Client: Which surface of the target does this nanobody cover?

Consultant: A mostly helical face of a bacterial PIN domain-containing protein, including a short loop. Nonpolar patches lie there among polar and acidic side chains.

Client: Here is the target: MRILFDTNVLLDALLARAPHQHNAVRLLDAVETGRLEGCLAATTLTTLAYFLERAYGPAQTRDDLAHLLRRFEVLPVTRQTIEAALGAGWKDFEDAVLHEAARLADADSLVTRNAPDFRAATLSVYTPAELLAALA

And the starting nanobody: QVQLQESGGGLVQPGGSLRLSCAASGLTDSIYFSSWYRQAPGKERELVATTSRDGTLIQYADSVKGRFTISRDNAKNTVSLQMNSLKPEDTAVYYCNLVLWFSPEGLEYWGQGTQVTVSS

Co-folded model of the target and the binder:
Amino acid sequence: MRILFDTNVLLDALLARAPHQHNAVRLLDAVETGRLEGCLAATTLTTLAYFLERAYGPAQTRDDLAHLLRRFEVLPVTRQTIEAALGAGWKDFEDAVLHEAARLADADSLVTRNAPDFRAATLSVYTPAELLAALA
Amino acid sequence: QVQLQESGGGLVQPGGSLRLSCAASGLTDSIYFSSWYRQAPGKERELVATTSRDGTLIQYADSVKGRFTISRDNAKNTVSLQMNSLKPEDTAVYYCNLVLWFSPEGLEYWGQGTQVTVSS
């Protein structure tokens, strides 16, 4: 099952953002051990770099991004992706881009802690708790 | 094989202090962050405190801010929780949690827990 991770789920894990960090870490653990096939939009990586560099500095950030690339499929964000996201008319453009990257790459679902922000989604949407329960 | 051993729990009167310690062995990779969790009878396990591998990010649950301090000694691979001004509500089993960033055996490791009881 190929799941696109919302950027905030990765930030919750990598920046230890309470109270969400534990479930986010458990999902990363599922990707690390092969129980889950994780996907990231290419734009998620640049957003992660921004926040991780501010928190940990550039050397640790490069290590963290390299580790993500070993475990996650990176989905392209092309002109087609952006045009589809603009045409979708979502309130949050970044969320629309994540959804359209997943849709165009035929991902199965998304995981986000803010499911209402994805109410217009055409893919299945899990919260971290819901996805962990489905893996159990 | 990664193993975690907690110590320092016990019985203490309200207003007292305890220092918990967690020693890690068998580490094959860098610790990404270290946390203390607690679980009171009949309740879900909750996060108490977290520190990043270099100590630049530290977070506390609101219920313990100003009373508890998380710290770690990278040379000894230990993480500690200094608990001051203890209240009966702090009574719980306290668990050490480590997340390794790159480990083929899994990312998350837990200790067996140490009991803290705050009672007159």

How should I read your answers?

Consultant: Every structure and every effect on binding is computed, not measured. Numbering runs sequentially along each chain, without an antibody scheme. Each variant is compared with the reference, the best design so far.

Client: Take Y32→R in the binder's CDR1. The tyrosine touches target L14 and D64, hydrogen bonding to D64 and the L14 backbone. Is the swap a gain or a loss?

Consultant: A predicted gain, and it becomes the reference. Arginine keeps the L14 contacts, reaches target Y56 and forms a salt bridge with D64. That charge pairing probably outweighs some lost CDR2 contacts.

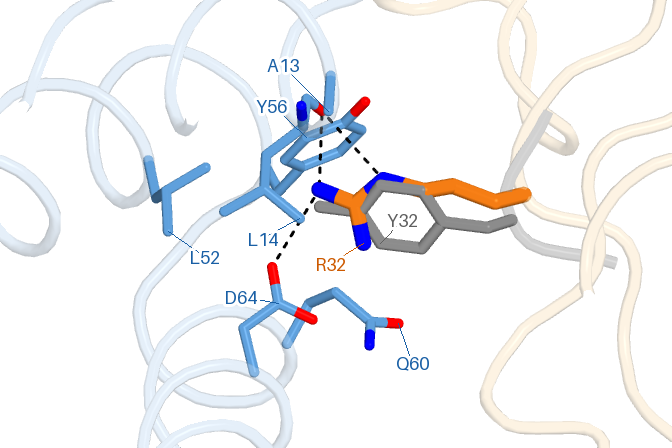
Y32→R near target L14, Y56 and D64, with the old side chain gray, the new one orange and target residues blue. Throughout, dashed lines are the polar contacts of just the one model drawn; the description keeps to bonds found in a majority of the models.

Client: T50→I in CDR2 comes with W101→Q in CDR3. The threonine grazes target A16 and Q21; the tryptophan rests on Q60 and D64. Which binds more tightly, variant or reference?

Consultant: The variant, as modelled, so both swaps carry forward. Isoleucine settles against A16, while glutamine only brushes Q60. A better nonpolar fit at A16 may help, but neither swap can be credited separately.

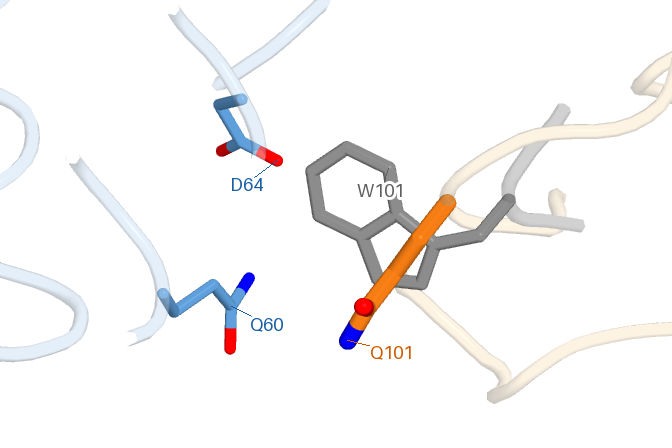
W101→Q beside target Q60 and D64.

Client: Binder R32 lies against target L14 and pairs with D64. Is R32→Q beneficial, detrimental or neutral?

Consultant: Strongly detrimental in the prediction. Glutamine hardly reaches either residue, and a new hydrogen bond from binder Q101 to D64 does not compensate. This suggests the positive charge matters.

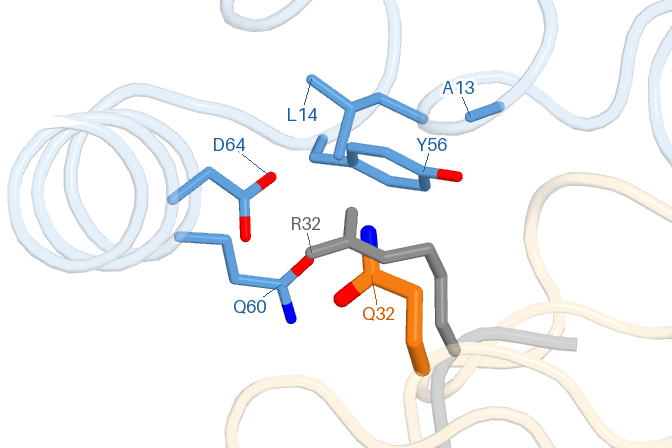
R32→Q near target L14 and D64.

Client: In CDR3, the S103 backbone hydrogen bonds to target E32. Which way does binding move with S103→R?

Consultant: Downward, by the prediction. The backbone bond persists and binder F102 gains contact with target L28, but arginine forms no salt bridge. The contacts do not explain the decline.

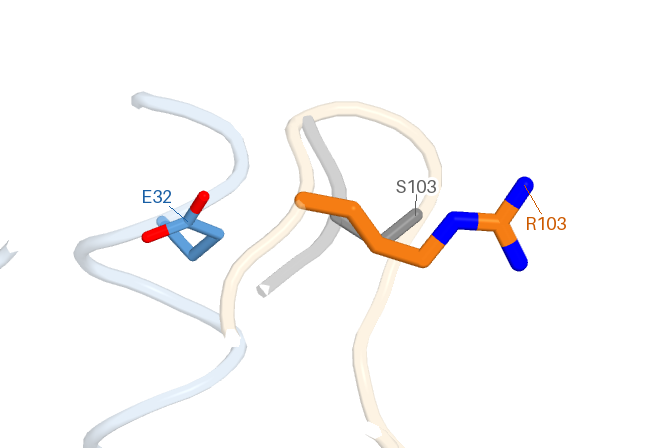
S103→R beside target E32.

Client: T56 in the binder's CDR2 hydrogen bonds to the backbone of target A55. Would you call T56→I a gain or a loss?

Consultant: A computed loss. Isoleucine only skims A55 and has no hydroxyl to make that bond, which is the likely cost.

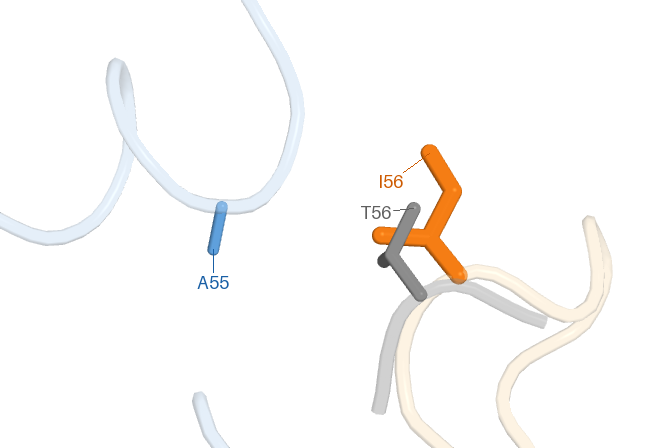
T56→I beside target A55.

Client: F33 in CDR1 sits against target L14, L15 and A16. Which holds more tightly, the F33→L variant or the reference?

Consultant: The reference, by a wide predicted margin. Leucine makes only glancing contact with target A13, L14 and A16. New contacts elsewhere, including a salt bridge from binder R53 to target D63, apparently cannot replace the broad ring.

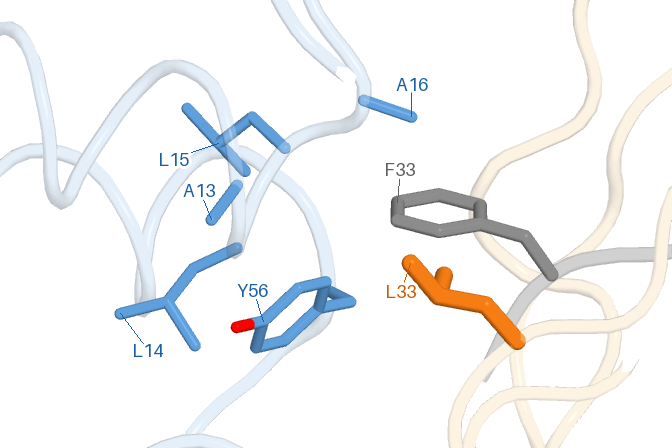
F33→L near target A13, L14, L15 and A16.

Client: V99 in CDR3 rests on target V25. What label fits V99→Y?

Consultant: Detrimental, with a large expected drop. Tyrosine still meets V25, so the contacts give no clear cause. It may be too bulky for a site that suits valine.

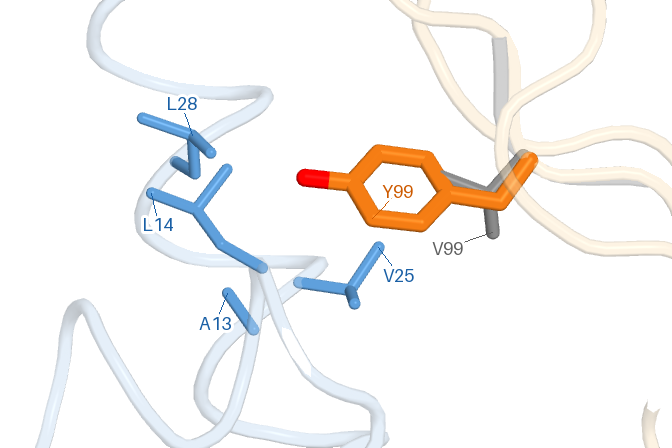
V99→Y near target V25 and L28.

Client: D54 in CDR2 has no lasting contact with the target. In which direction does D54→W move binding?

Consultant: Downward, as modelled. Tryptophan gains a contact with target Y56, which leaves the decline unexplained. An added contact need not improve a design.

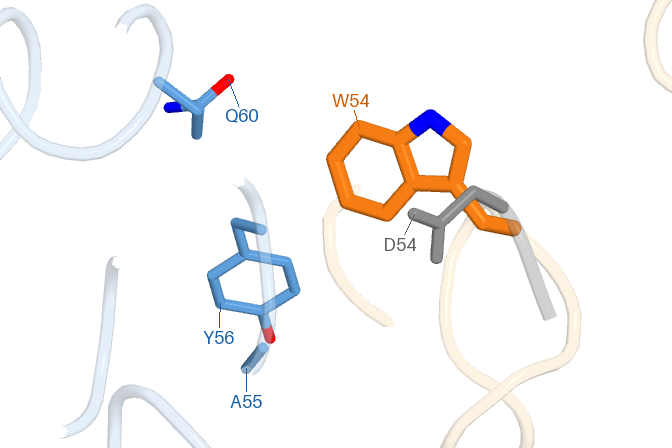
D54→W near target A55, Y56 and Q60.

Client: Now F33→L with P104→Y in CDR3. The phenylalanine covers target L14 to A16; the proline brushes target E32, T33 and R71. Gain or loss?

Consultant: A large predicted loss. The binder has no reliable placement, so new contacts cannot be described. F33→L is damaging alone and may be enough to explain this; the effect of P104→Y is unknown.

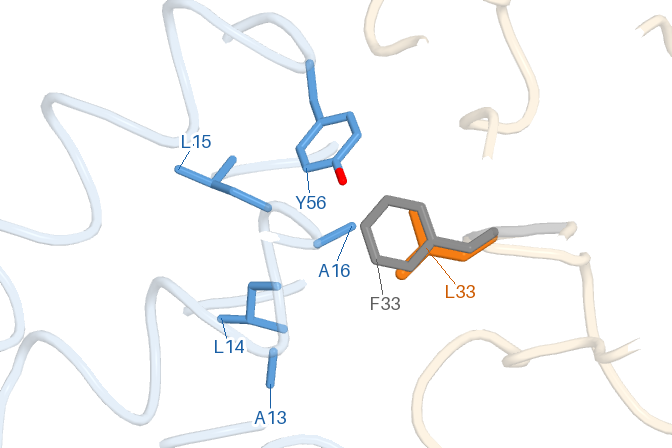
F33→L near target L14, L15 and A16.

Client: F102 in CDR3 lies against target D63, D64 and H67. Does the F102→K variant or the reference bind more tightly?

Consultant: The variant is expected to, and it becomes the reference. Lysine retains only the H67 contact. A positive charge may suit this acidic neighborhood, although no salt bridge appears.

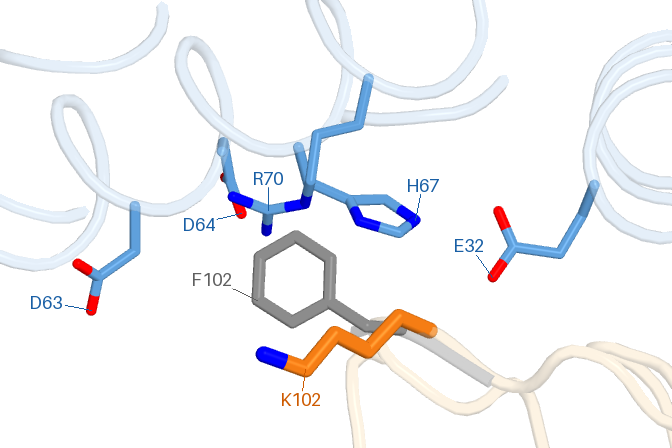
F102→K near target D63, D64 and H67.

Client: Choose a label for F33→W with L107→I. The phenylalanine covers target L14 to A16. The leucine, in CDR3, touches target L28, D29 and E32, and its backbone hydrogen bonds to D29.

Consultant: Highly detrimental, as computed. Both positions keep their contacts, and tryptophan adds a hydrogen bond to the target A13 backbone. However, binder T56 loses its bond to target A55, and binder L57 leaves target L15. The larger ring may displace CDR2, but either swap could be responsible.

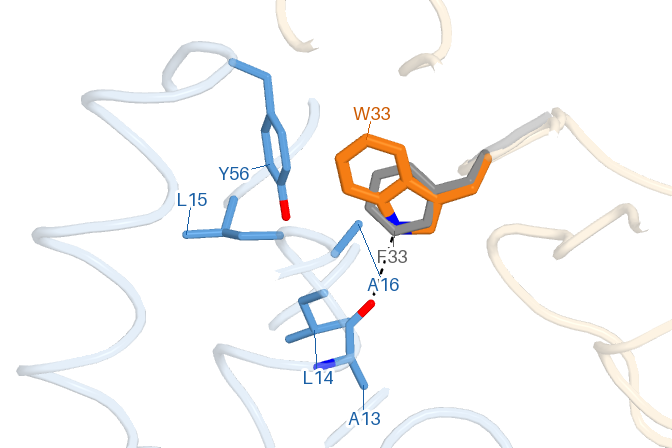
F33→W near target A13, L14, L15 and A16.

Client: V99→Y returns, now with K102 in the binder, again replacing the valine against target V25. Which way does binding go?

Consultant: Sharply downward in the prediction. Tyrosine keeps the V25 contact, but hydrogen bonds from binder Y37 to target Q21 and binder T56 to target A55 disappear. Its bulk plausibly shifts the binder's seating.

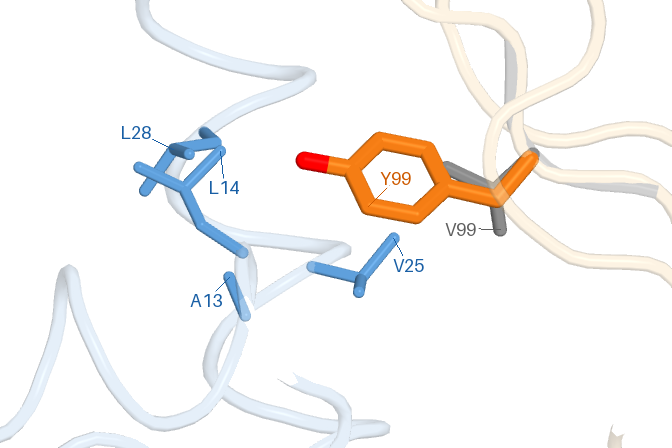
V99→Y near target L14, V25 and L28.

Client: F33→K and L107→Y replace the ring on target L14 to A16 and the leucine on L28, D29 and E32. Is that a gain or a loss?

Consultant: A heavy modelled loss, with no dependable bound arrangement. Altering two nonpolar contacts together probably unseats the binder, though their shares cannot be separated.

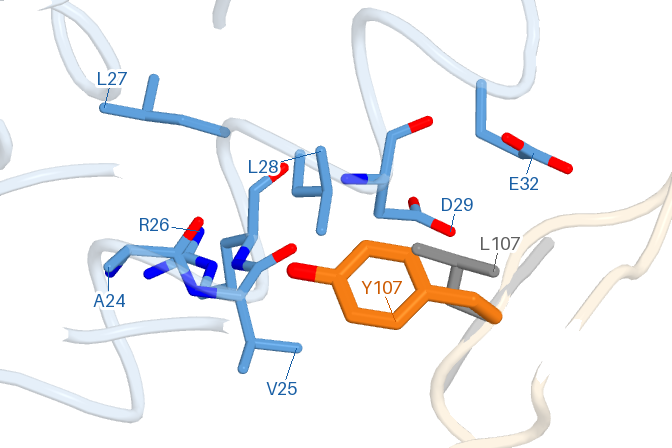
L107→Y, laid onto the earlier design's pose, near target L28, D29 and E32.

Client: Binder K102 leans on target H67. Which is tighter, the K102→S variant or the reference?

Consultant: The reference, according to the prediction. Serine merely grazes target E32 and H67, and binder T56 loses its bond to target A55. Lysine's reach, its charge or both seem useful.

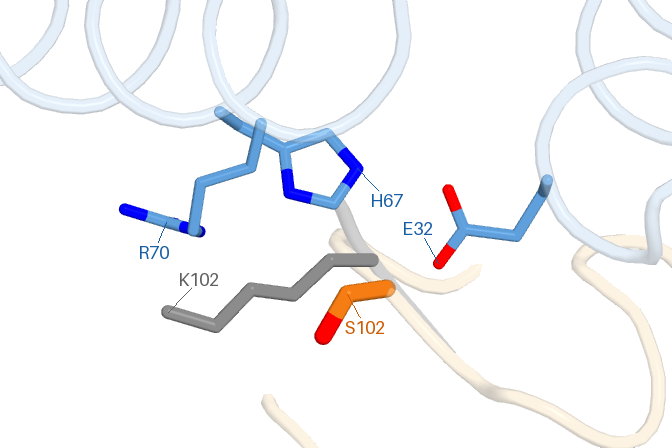
K102→S near target E32, H67 and R70.

Client: How would you label L107→R, replacing the binder leucine against target L28, D29 and E32?

Consultant: Predicted to be very detrimental. Arginine keeps the L28 and D29 contacts and makes a salt bridge with target E32. Yet binder S103 loses its backbone bond to E32, and binder E108 leaves target V25. The new charge pair may come at the expense of the loop's fit.

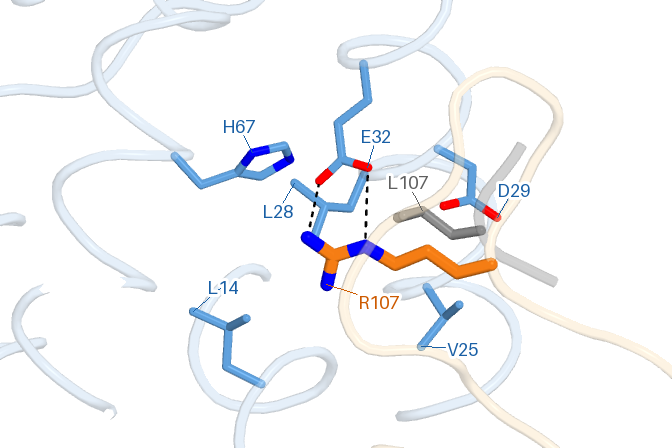
L107→R near target V25, L28, D29 and E32.

Client: S52→W in CDR2 comes with K102→Y. The serine skims target Y56, and the lysine touches H67. What is the direction of change?

Consultant: Downward for computed binding. Tryptophan rests on Y56, while the new tyrosine touches target D63 and H67 and hydrogen bonds to Q60 and D64. Meanwhile binder F33 trades target L14 and L15 for V25, and binder T56 loses its bond. Those shifts may outweigh the additions, but neither swap is isolated.

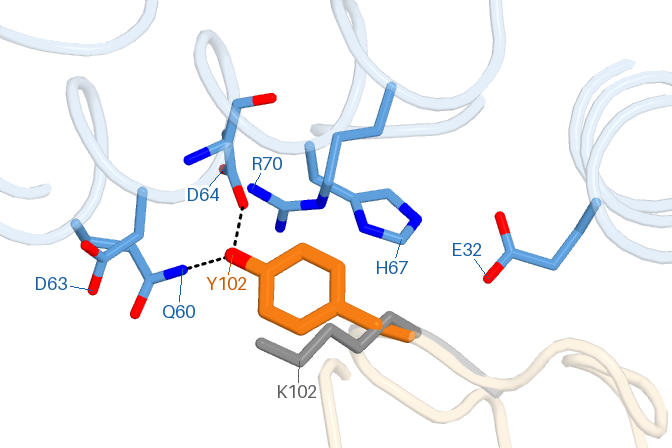
K102→Y near target Q60, D63, D64 and H67.

Client: Consider Q101→K with G106→L in CDR3. The glutamine lightly touches target Q60 and H67, and the glycine is just within reach of target D29 and T33. Gain or loss?

Consultant: A large expected loss, and the binder's position becomes uncertain. The loop may need glycine's flexibility or small size, though the lysine could also contribute.

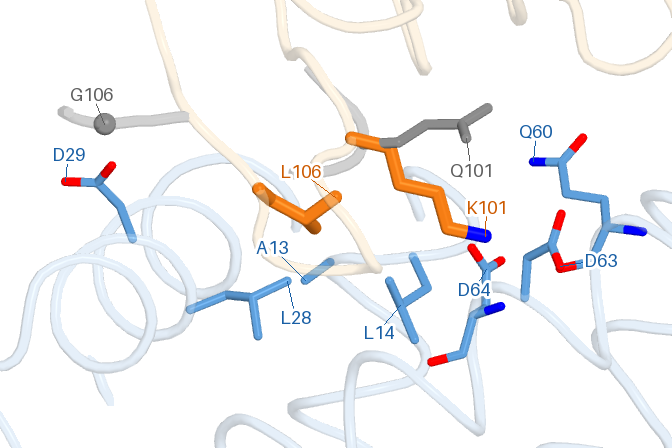
G106→L and Q101→K, laid onto the earlier design's pose, near target D29, Q60 and D64.

Client: V99→P comes with E108→F in CDR3. Both original residues touch target V25, and the glutamate hydrogen bonds to H22. Which binds more tightly, variant or reference?

Consultant: The reference, by far, in the prediction. No trustworthy complex emerges for the variant. Proline may distort the backbone, and phenylalanine cannot make glutamate's hydrogen bond; either could matter.

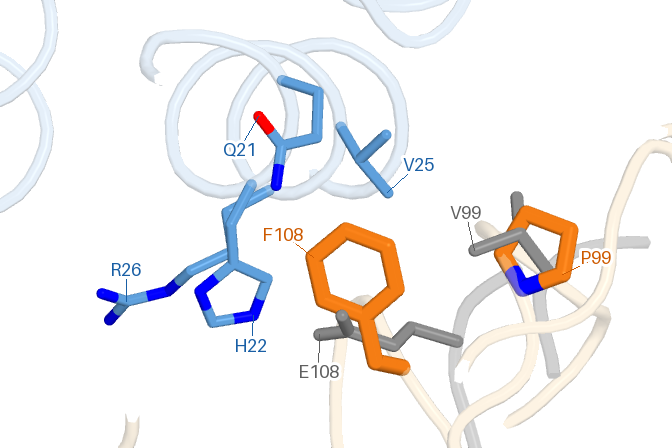
E108→F and V99→P, laid onto the earlier design's pose, near target H22 and V25.

Client: Which design is best overall?

Consultant: The one carrying Y32→R, T50→I, W101→Q and F102→K. Its interface is confidently modelled, and its predicted binding is far better than the starting design's.

Its sequence is: QVQLQESGGGLVQPGGSLRLSCAASGLTDSIRFSSWYRQAPGKERELVAITSRDGTLIQYADSVKGRFTISRDNAKNTVSLQMNSLKPEDTAVYYCNLVLQKSPEGLEYWGQGTQVTVSS

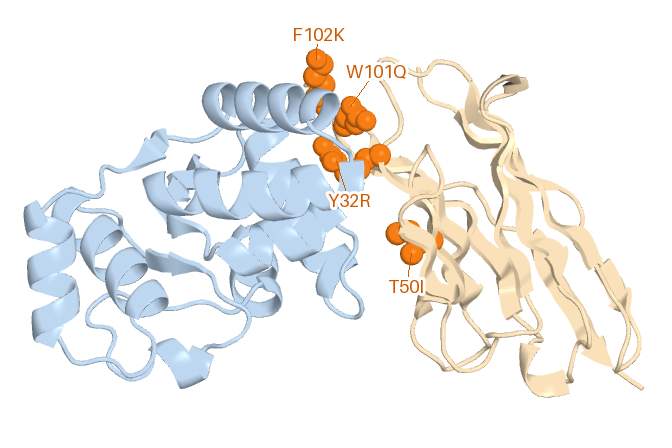
The whole final complex, with the target pale blue, the binder pale orange and side chains that differ from the start as orange spheres.

Client: What does this target want from a binder?

Consultant: In CDR1, the predictions favor arginine at 32, paired with target D64, and phenylalanine at 33, covering target L14 to A16. In CDR2, they favor threonine at 56, whose hydroxyl can bond to the target A55 backbone. In CDR3, they favor compact valine at 99 on target V25, long, positive lysine at 102 by target H67, and leucine at 107 against target L28, D29 and E32. Binder I50 and Q101 are supported only as a pair. Binder Y37, E108 and W110 meet target Q21 or H22, and binder L57 and Q59 meet L15 and A16, though no variant isolates their roles.

The predictions disfavor replacing binder F33 or L107, even with similar residues, adding a bulky ring at 99, or removing the charge at 32 or the hydroxyl at 56. They also caution against new contacts, even salt bridges, that displace those already in place.